The target was the phosphocarrier protein FPr from Planctomycetaceae, possibly a single domain of it, and the binder was a 125-residue nanobody.

Target sequence: MSPIAHMSGTALISRPVKLNLAQGLHIRACSRVVALVGGFDGQMRIRYGNRSADASSMFDLMQLAALPGADLVLEGQGDGAEAVLDALERFFSQTSESAE

Starting nanobody: DVQLVESGGGLVQPGGSLRLSCAASGRISDNTYMGWFRQAPGKEREFVVAIDGDGGTFDAVSLEGRFTISRDNAKNTVYLQINSLRPEDTAVYYCASFVLSSRQYLNYPSSYDYWGQGTLVTVSS

Predicted complex (target, then binder):
Amino acid sequence: MSPIAHMSGTALISRPVKLNLAQGLHIRACSRVVALVGGFDGQMRIRYGNRSADASSMFDLMQLAALPGADLVLEGQGDGAEAVLDALERFFSQTSESAE
Amino acid sequence: DVQLVESGGGLVQPGGSLRLSCAASGRISDNTYMGWFRQAPGKEREFVVAIDGDGGTFDAVSLEGRFTISRDNAKNTVYLQINSLRPEDTAVYYCASFVLSSRQYLNYPSSYDYWGQGTLVTVSS
């Protein structure tokens, strides 16, 4: 186990992301976000302007009411945050949630 | 172009507390992150804590939660509350900021565009 790999797991990351999903952050999209964050031991937040959501909370996510094209900020803390952030960014870059 | 001015440093006893201030001027936006770093003599600059535009915080785990950041948007000021002070906390404390434009690691000094002059905290025994 390399020390570099262990240190990279202690992540404090902020990342701007655009919401490209054609229907915005709808209930199905929020459900996918919760699933992508599932099992992550750290903290994950999504900001939309002056609103913030715990990405593991369906209620928080729906309260964002983010529309297509919204400029979001993802904030992750903890080991493995980079992988979760990458998955979220890929999901938001899609125009369709059709894999449901 | 943000200007940052730290204040509140000084000489304190072990076990004591101290509150540092960082007054910011210039444009501050929702995507402006503010943070505190410190540098002890002969050491590299070390991340302490950061705060996002709406109050979310990021802490250095090694500091065991003794350092708390807060933000007063009306005064364009961030604060660093330092509790249970130890001699190893002796350092120059720096306020720093950046505006999020791409992926940034909040604990890397290279992520921050603007820096204050620093304020010295000395913990004597």
């Amino acid at each position: 186990m390399s020390p570099i790999a262990h240190m990279s797991g202690t992540a404090l990351i902020s990342r701007p992301v655009k919401l490209n999903l054609a229907q915005g952050l709808h209930i199905r999209a929020c459900s996918r976000v919760v699933a992508l964050v599932g099992g992550f031991d750290g903290q994950m937040r999504i900001r939309y302007g002056n609103r913030s959501a715990d990405a593991s909370s369906m209620f928080d996510l729906m309260q964002l009411a983010a529309l297509p094209g919204a400029d979001l900020v993802l904030e992750g803390q903890g080991d493995g945050a980079e992988a979760v952030l990458d998955a979220l960014e890929r999901f938001f870059s899609q125009t369709s949630e059709s894999a449901e | 172009d943000v200007q940052l001015v730290e204040s509140g440093g000084g000489l304190v006893q072990p076990g004591g507390s101290l509150r540092l201030s960082c007054a910011a001027s210039g444009r501050i936006s929702d995507n402006t992150y503010m943070g505190w770093f410190r540098q002890a003599p002969g050491k590299e600059r070390e991340f302490v804590v950061a705060i996002d535009g709406d109050g979310g915080t990021f802490d250095a785990v090694s500091l065991e939660g003794r350092f708390t950041i807060s933000r007063d948007n009306a005064k364009n000021t961030v604060y660093l509350q330092i509790n249970s002070l130890r001699p190893e906390d002796t350092a120059v404390y720096y306020c720093a900021s950046f505006v999020l434009s791409s992926r940034q690691y909040l604990n890397y000094p290279s992520s921050y565009d603007y820096w204050g002059q620093g304020t010295l905290v000395t913990v004597s025994s």

All structures and outcomes here were computed rather than measured, with each change judged by how a prediction rated the interface. Residues are numbered sequentially along each chain, not by an antibody scheme.

The starting design sat mainly against the target's β-strands. Its CDR3 ran along one of them, with the backbones of binder Q104 and L106 hydrogen-bonded to those of target S14 and L12. Binder F47, F58, L106 and N107 gathered around target L12, and binder Y105 reached E82 on a target helix. In a more polar patch, binder D52 and D54 formed salt bridges with target R47, while binder Y33 hydrogen-bonded to target S14, R47 and E75.

## Round 1: positions 58 and 104

Together, F58->W and Q104->L were predicted to destabilize the complex severely. In CDR2, F58 had rested against target L12 and E75, while Q104 in CDR3 had bonded to target S14 through its backbone. The variant could not be placed reliably, so its contacts were unknown. Tryptophan may have been too bulky, but either change could have been responsible.

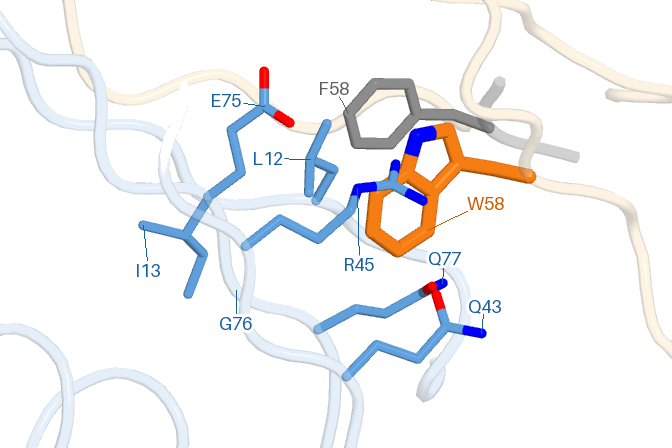
F58->W near target L12, E75 and Q77, with the old side chain in gray, the new one in orange and target residues in blue. Dashes in these pictures mark polar contacts in a single prediction; the text follows the consensus of the predictions, so the two can differ.

## Round 2: position 100

L100->K came out far behind the starting design in the prediction. The CDR3 leucine had covered target S14, P16 and V73, a largely nonpolar patch, and no dependable pose emerged with lysine. Burying a charge there would probably be costly. The starting sequence remained the working design.

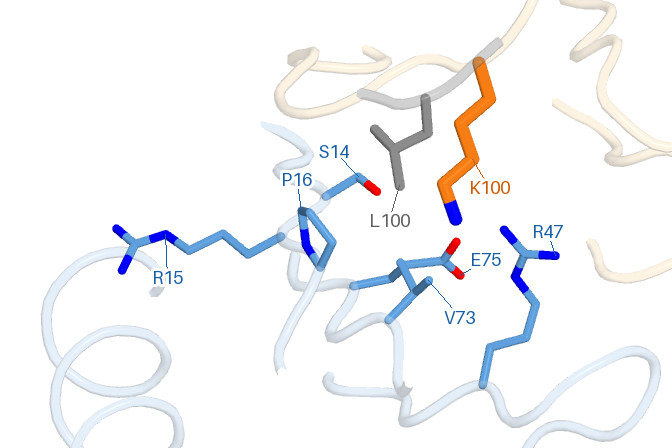
L100->K beside target S14, P16 and V73.

## Round 3: positions 58 and 104

The calculation strongly disfavored F58->Y with Q104->V, and the binding mode became uncertain. Tyrosine added a hydroxyl to the ring that had lain against target L12 and E75. Valine put a branched side chain where the binder's backbone met target S14. As both positions again changed together, their effects could not be separated.

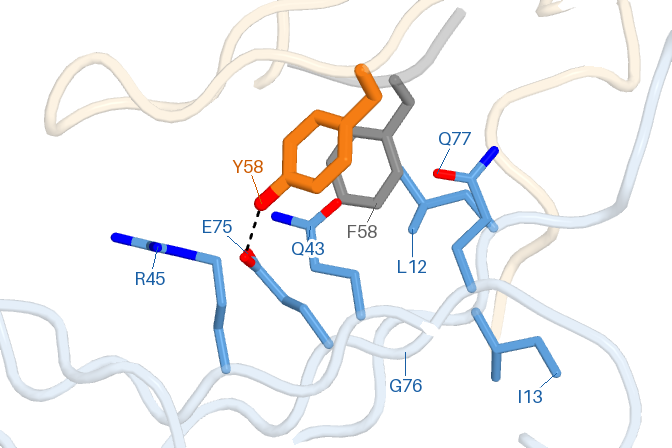
F58->Y among target L12, R45, E75 and Q77.

## Round 4: positions 52 and 100

With D52->E and L100->Y, the nanobody was expected to be a much weaker binder. D52 in CDR2 had paired with target R47 while lying close to the like-charged E75. No trustworthy pose was found, but a longer acid might have upset that balance, and tyrosine might have fitted poorly where leucine met target P16 and V73.

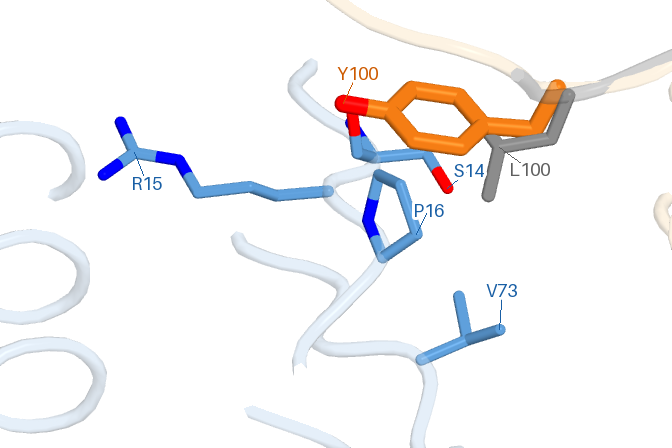
L100->Y laid onto the earlier design's pose, near target S14, P16 and V73.

## Round 5: positions 52 and 54

D52->Q and D54->S left the design far behind in the prediction, without a well-defined complex. Both aspartates had formed salt bridges with target R47. Their neutral replacements could still make hydrogen bonds but could not offset the arginine's charge, which plausibly outweighed any relief from repulsion by target E75.

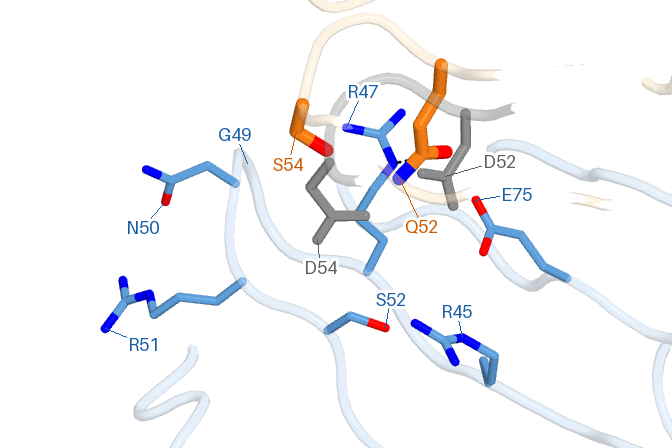
D52->Q and D54->S near target R45, R47, N50 and E75.

## Round 6: positions 52 and 58

A large destabilization was predicted for D52->E combined with F58->V. The glutamate kept the charge that had paired with target R47 but altered its reach, and valine offered much less surface to target L12 and E75 than phenylalanine had. With no credible pose, neither explanation could be checked.

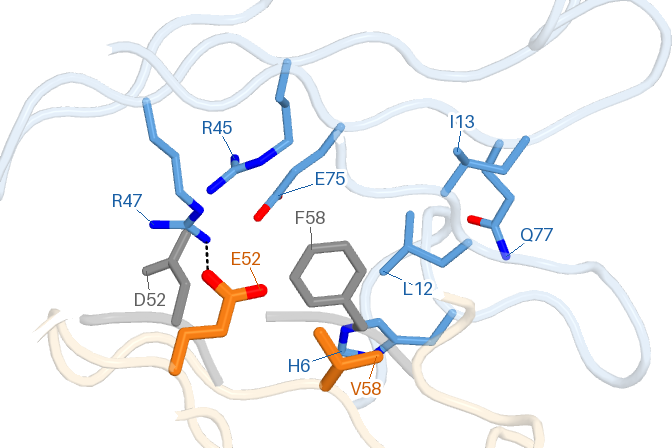
D52->E and F58->V near target L12, R45, R47 and E75.

## Round 7: position 107

N107->A on its own was heavily disfavored by the calculation. This CDR3 asparagine had leaned against target L12, and the alanine variant could not be positioned with confidence. That modest contact hardly explained so large an effect; the asparagine may also have helped shape the loop.

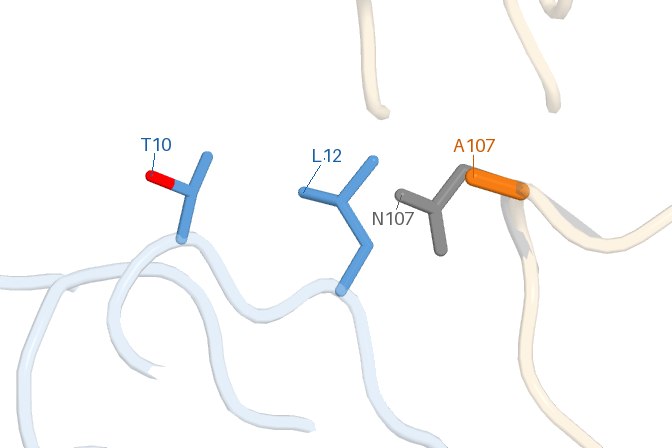
N107->A laid onto the earlier design's pose, beside target T10 and L12.

## Round 8: position 105

Y105->L was expected to give a far weaker binder. The CDR3 tyrosine had lain against target I13 and E82 and hydrogen-bonded to the latter. Leucine could not make that bond, and it put a wholly nonpolar group near the target's acid. The pose was too uncertain to show which, if either, mattered.

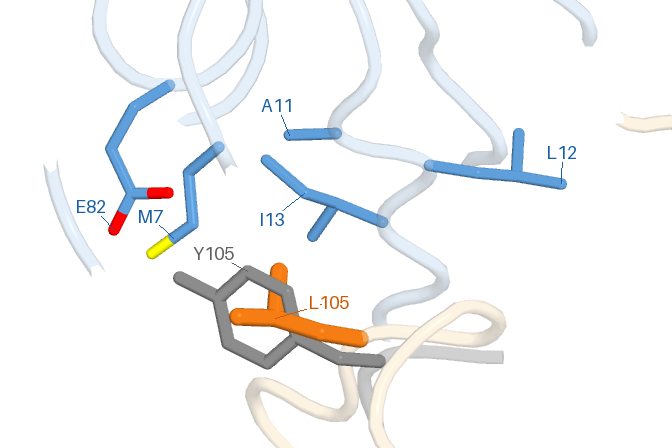
Y105->L near target L12, I13 and E82.

## Round 9: positions 33 and 58

The pairing of Y33->W and F58->P fell far behind in the prediction and yielded no reliable pose. Tryptophan lacked the hydroxyl with which Y33, in CDR1, could link target S14, R47 and E75. Proline removed the ring beside target L12 and constrained the CDR2 backbone. Either could have been damaging.

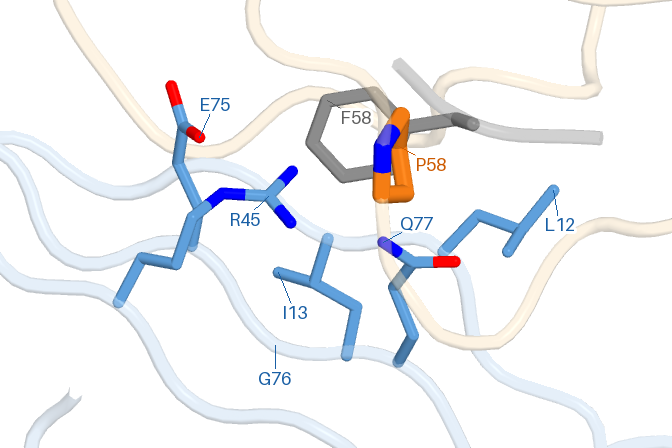
F58->P laid onto the earlier design's pose, near target L12, E75 and Q77.

## Round 10: position 56

G56->R was predicted to destabilize the complex greatly. The CDR2 glycine had only grazed target R45. Arginine would have brought bulk and a like charge to that spot, and the loop may have needed glycine's flexibility, though no settled pose was available to confirm this. The working design was still the starting one.

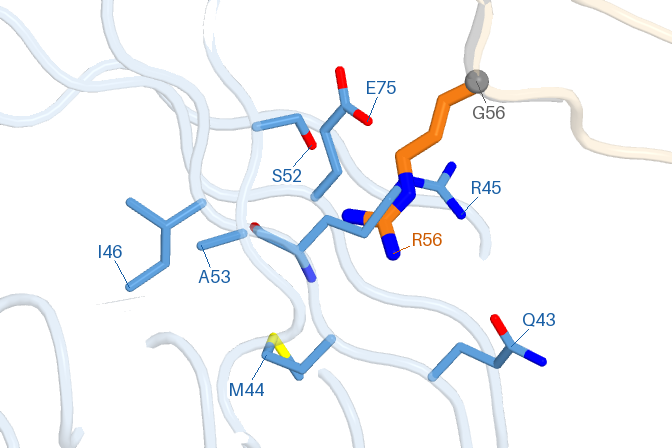
G56->R laid onto the earlier design's pose, near target Q43, R45 and S52.

## Round 11: positions 53 and 105

G53->P with Y105->E came out far ahead in the prediction, and both changes entered the working design. Glycine had scarcely reached target R47, whereas proline settled against it and may also have stiffened CDR2. E105 gave up the tyrosine's packing with target I13 and hydrogen bond to E82, and sat near that like-charged residue. Elsewhere, binder D30 lost its backbone hydrogen bond to target R47, and binder R103 came away from target R15.

The proline contact offered a plausible reason for the gain, and the glutamate's contacts did not. Neither change was tried alone, however, so the credit belonged to the pair.

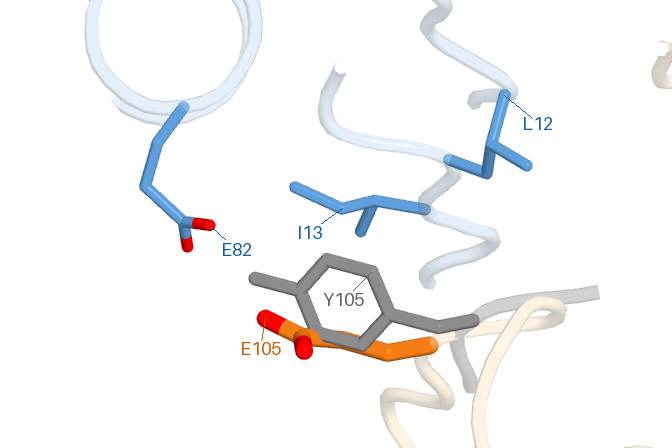
Y105->E near target L12, I13 and E82.

## Round 12: position 57

Against the new working design, T57->Q was strongly disfavored by the calculation. T57 in CDR2 had made backbone hydrogen bonds with target R45 and Q77, and the variant had no dependable pose. Glutamine could in principle keep such bonds, so the short, branched threonine may have been holding the backbone in a suitable shape.

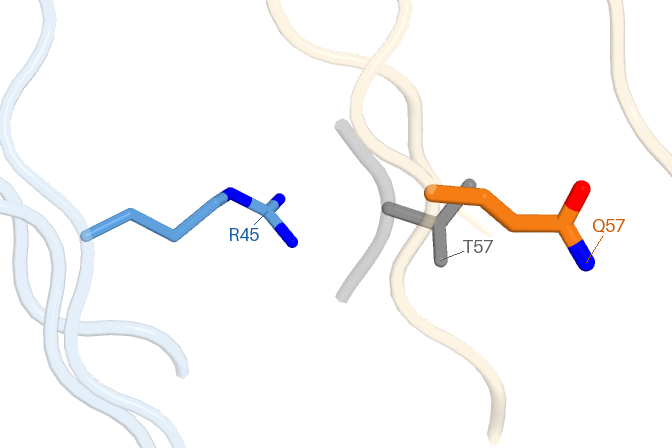
T57->Q beside target R45.

## Round 13: positions 53 and 103

P53->Y and R103->W were expected to make a much weaker binder, with an uncertain binding mode. P53 had rested against target R47. In the working design, R103 in CDR3 touched target I13 and formed a salt bridge with E82, despite the nearby positive charge of target R15. The large aromatics sacrificed both proline's rigidity and that charge pair, and either loss could have mattered.

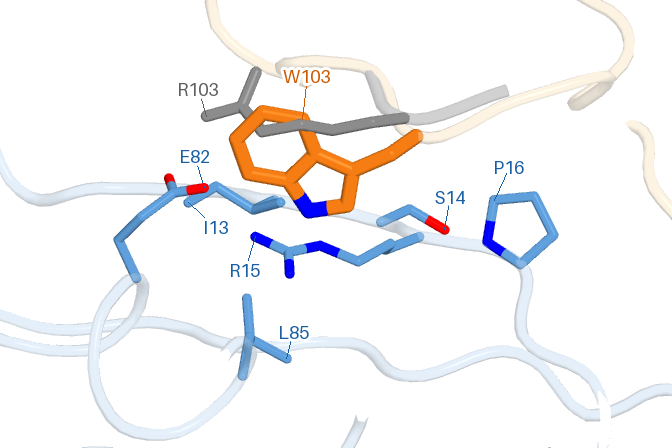
R103->W laid onto the earlier design's pose, near target I13, R15 and E82.

## Round 14: position 104

Q104->R was predicted to stabilize the complex, and this clear gain was carried into the working design. Arginine kept the same backbone-to-backbone hydrogen bond with target S14 and made no new contact, so the contacts did not explain the result. A long, polar side chain may suit this position, although leucine and valine had been tried only alongside changes at binder position 58.

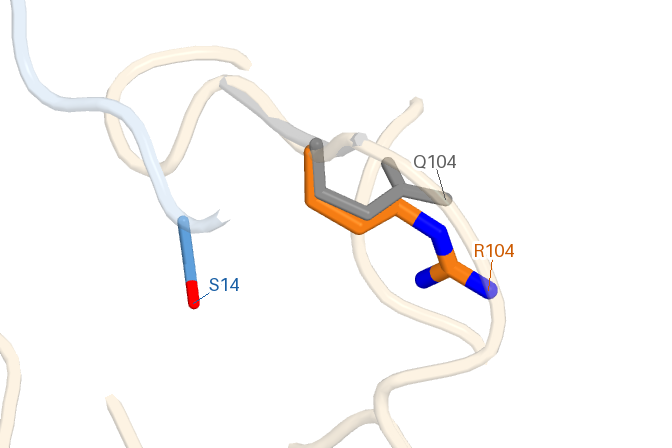
Q104->R beside target S14.

## Round 15: position 105

E105->V came out far behind the working design in the prediction. Glutamate had only brushed target L12 and I13, valine brushed L12 alone, and binder F58 lost its contact with target Q77. These small shifts did not account well for the drop. Taken with the earlier leucine result, it suggested that the position preferred a polar group to a purely aliphatic one.

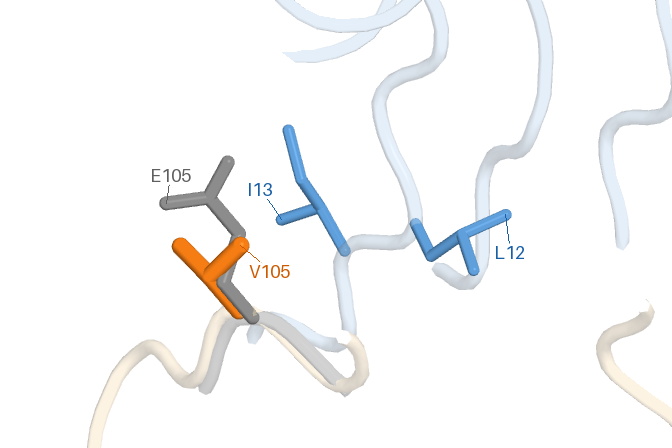
E105->V near target L12 and I13.

## Round 16: positions 31 and 56

The calculation disfavored N31->D with G56->V by a wide margin. N31 in CDR1 had hydrogen-bonded to target R47, but aspartate hardly reached it despite the complementary charge. V56 pressed against target R45, and binder N107 gained a hydrogen bond to the backbone of target T10. Meanwhile, binder D52 stopped packing against target R47, and binder T57 lost its backbone bonds to target R45 and Q77. A side chain at position 56 may have displaced CDR2, which would also fit the arginine result, but the two changes were not separated.

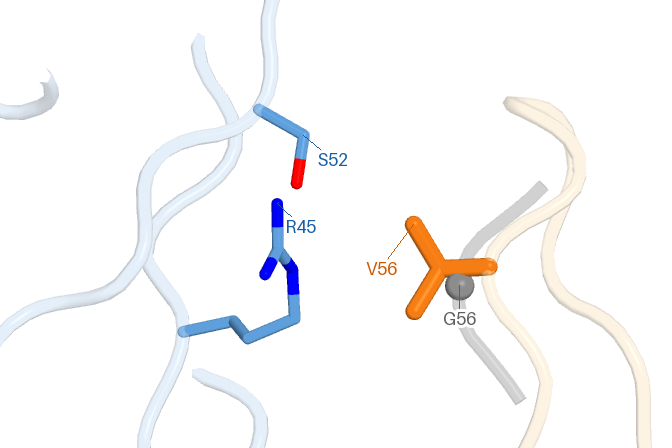
G56->V near target R45 and S52.

## Round 17: positions 33 and 59

Y33->N together with D59->A was predicted to destabilize the complex sharply, leaving no convincing pose. Y33 had hydrogen-bonded to target S14, R47 and E75 while lying against S14 and E75, and asparagine was probably too short to do the same. D59 in CDR2 had made a backbone hydrogen bond with target Q77. Alanine might have kept that bond, but its share of the loss was unknown.

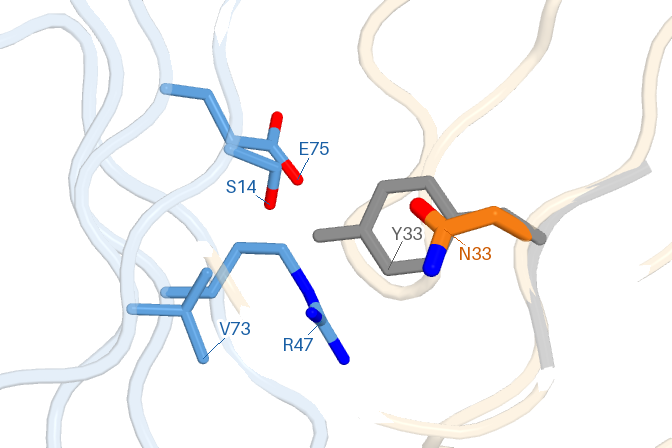
Y33->N laid onto the earlier design's pose, near target S14, R47 and E75.

## The final design and what the predictions favored

The best design carried G53->P, Q104->R and Y105->E. It had a confidently modelled interface and was expected to be a much stronger binder than the start.

Final nanobody: DVQLVESGGGLVQPGGSLRLSCAASGRISDNTYMGWFRQAPGKEREFVVAIDPDGGTFDAVSLEGRFTISRDNAKNTVYLQINSLRPEDTAVYYCASFVLSSRRELNYPSSYDYWGQGTLVTVSS

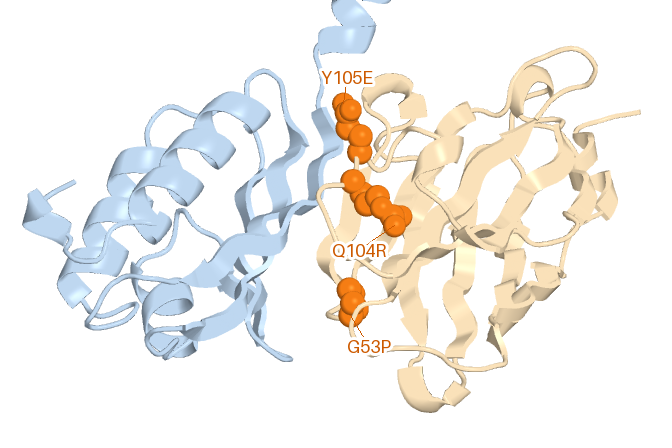
The whole final complex, with the target in pale blue, the binder in pale orange and side chains that differ from the start as orange spheres.

Along the target strand from L12 to P16, the predictions favored backbone pairing through binder R104 and L106, with nonpolar cover from binder F47, F58 and L106 over target L12, and from L100 over target P16 and V73. Single changes supported asparagine at binder 107, arginine at 104 and a polar residue at 105, while R103 supplied a positive partner for target E82.

At the polar patch, the favored design offered short acids to the target's arginines, with binder D52 now bridging to R45 and D54 to R47. Binder N31 and P53 also met target R47, Y33 linked target S14, R47 and E75, and T57 and D59 secured CDR2 through backbone bonds. Much of this evidence came from paired changes, so it supported the arrangement more firmly than each residue.

The predictions argued against lysine at binder 100, aliphatic residues at 105, alanine at 107, glutamine at 57 and adding a side chain at 56. Less directly, they discouraged replacing Y33 or F58, or neutralizing the acids that faced the target's arginines.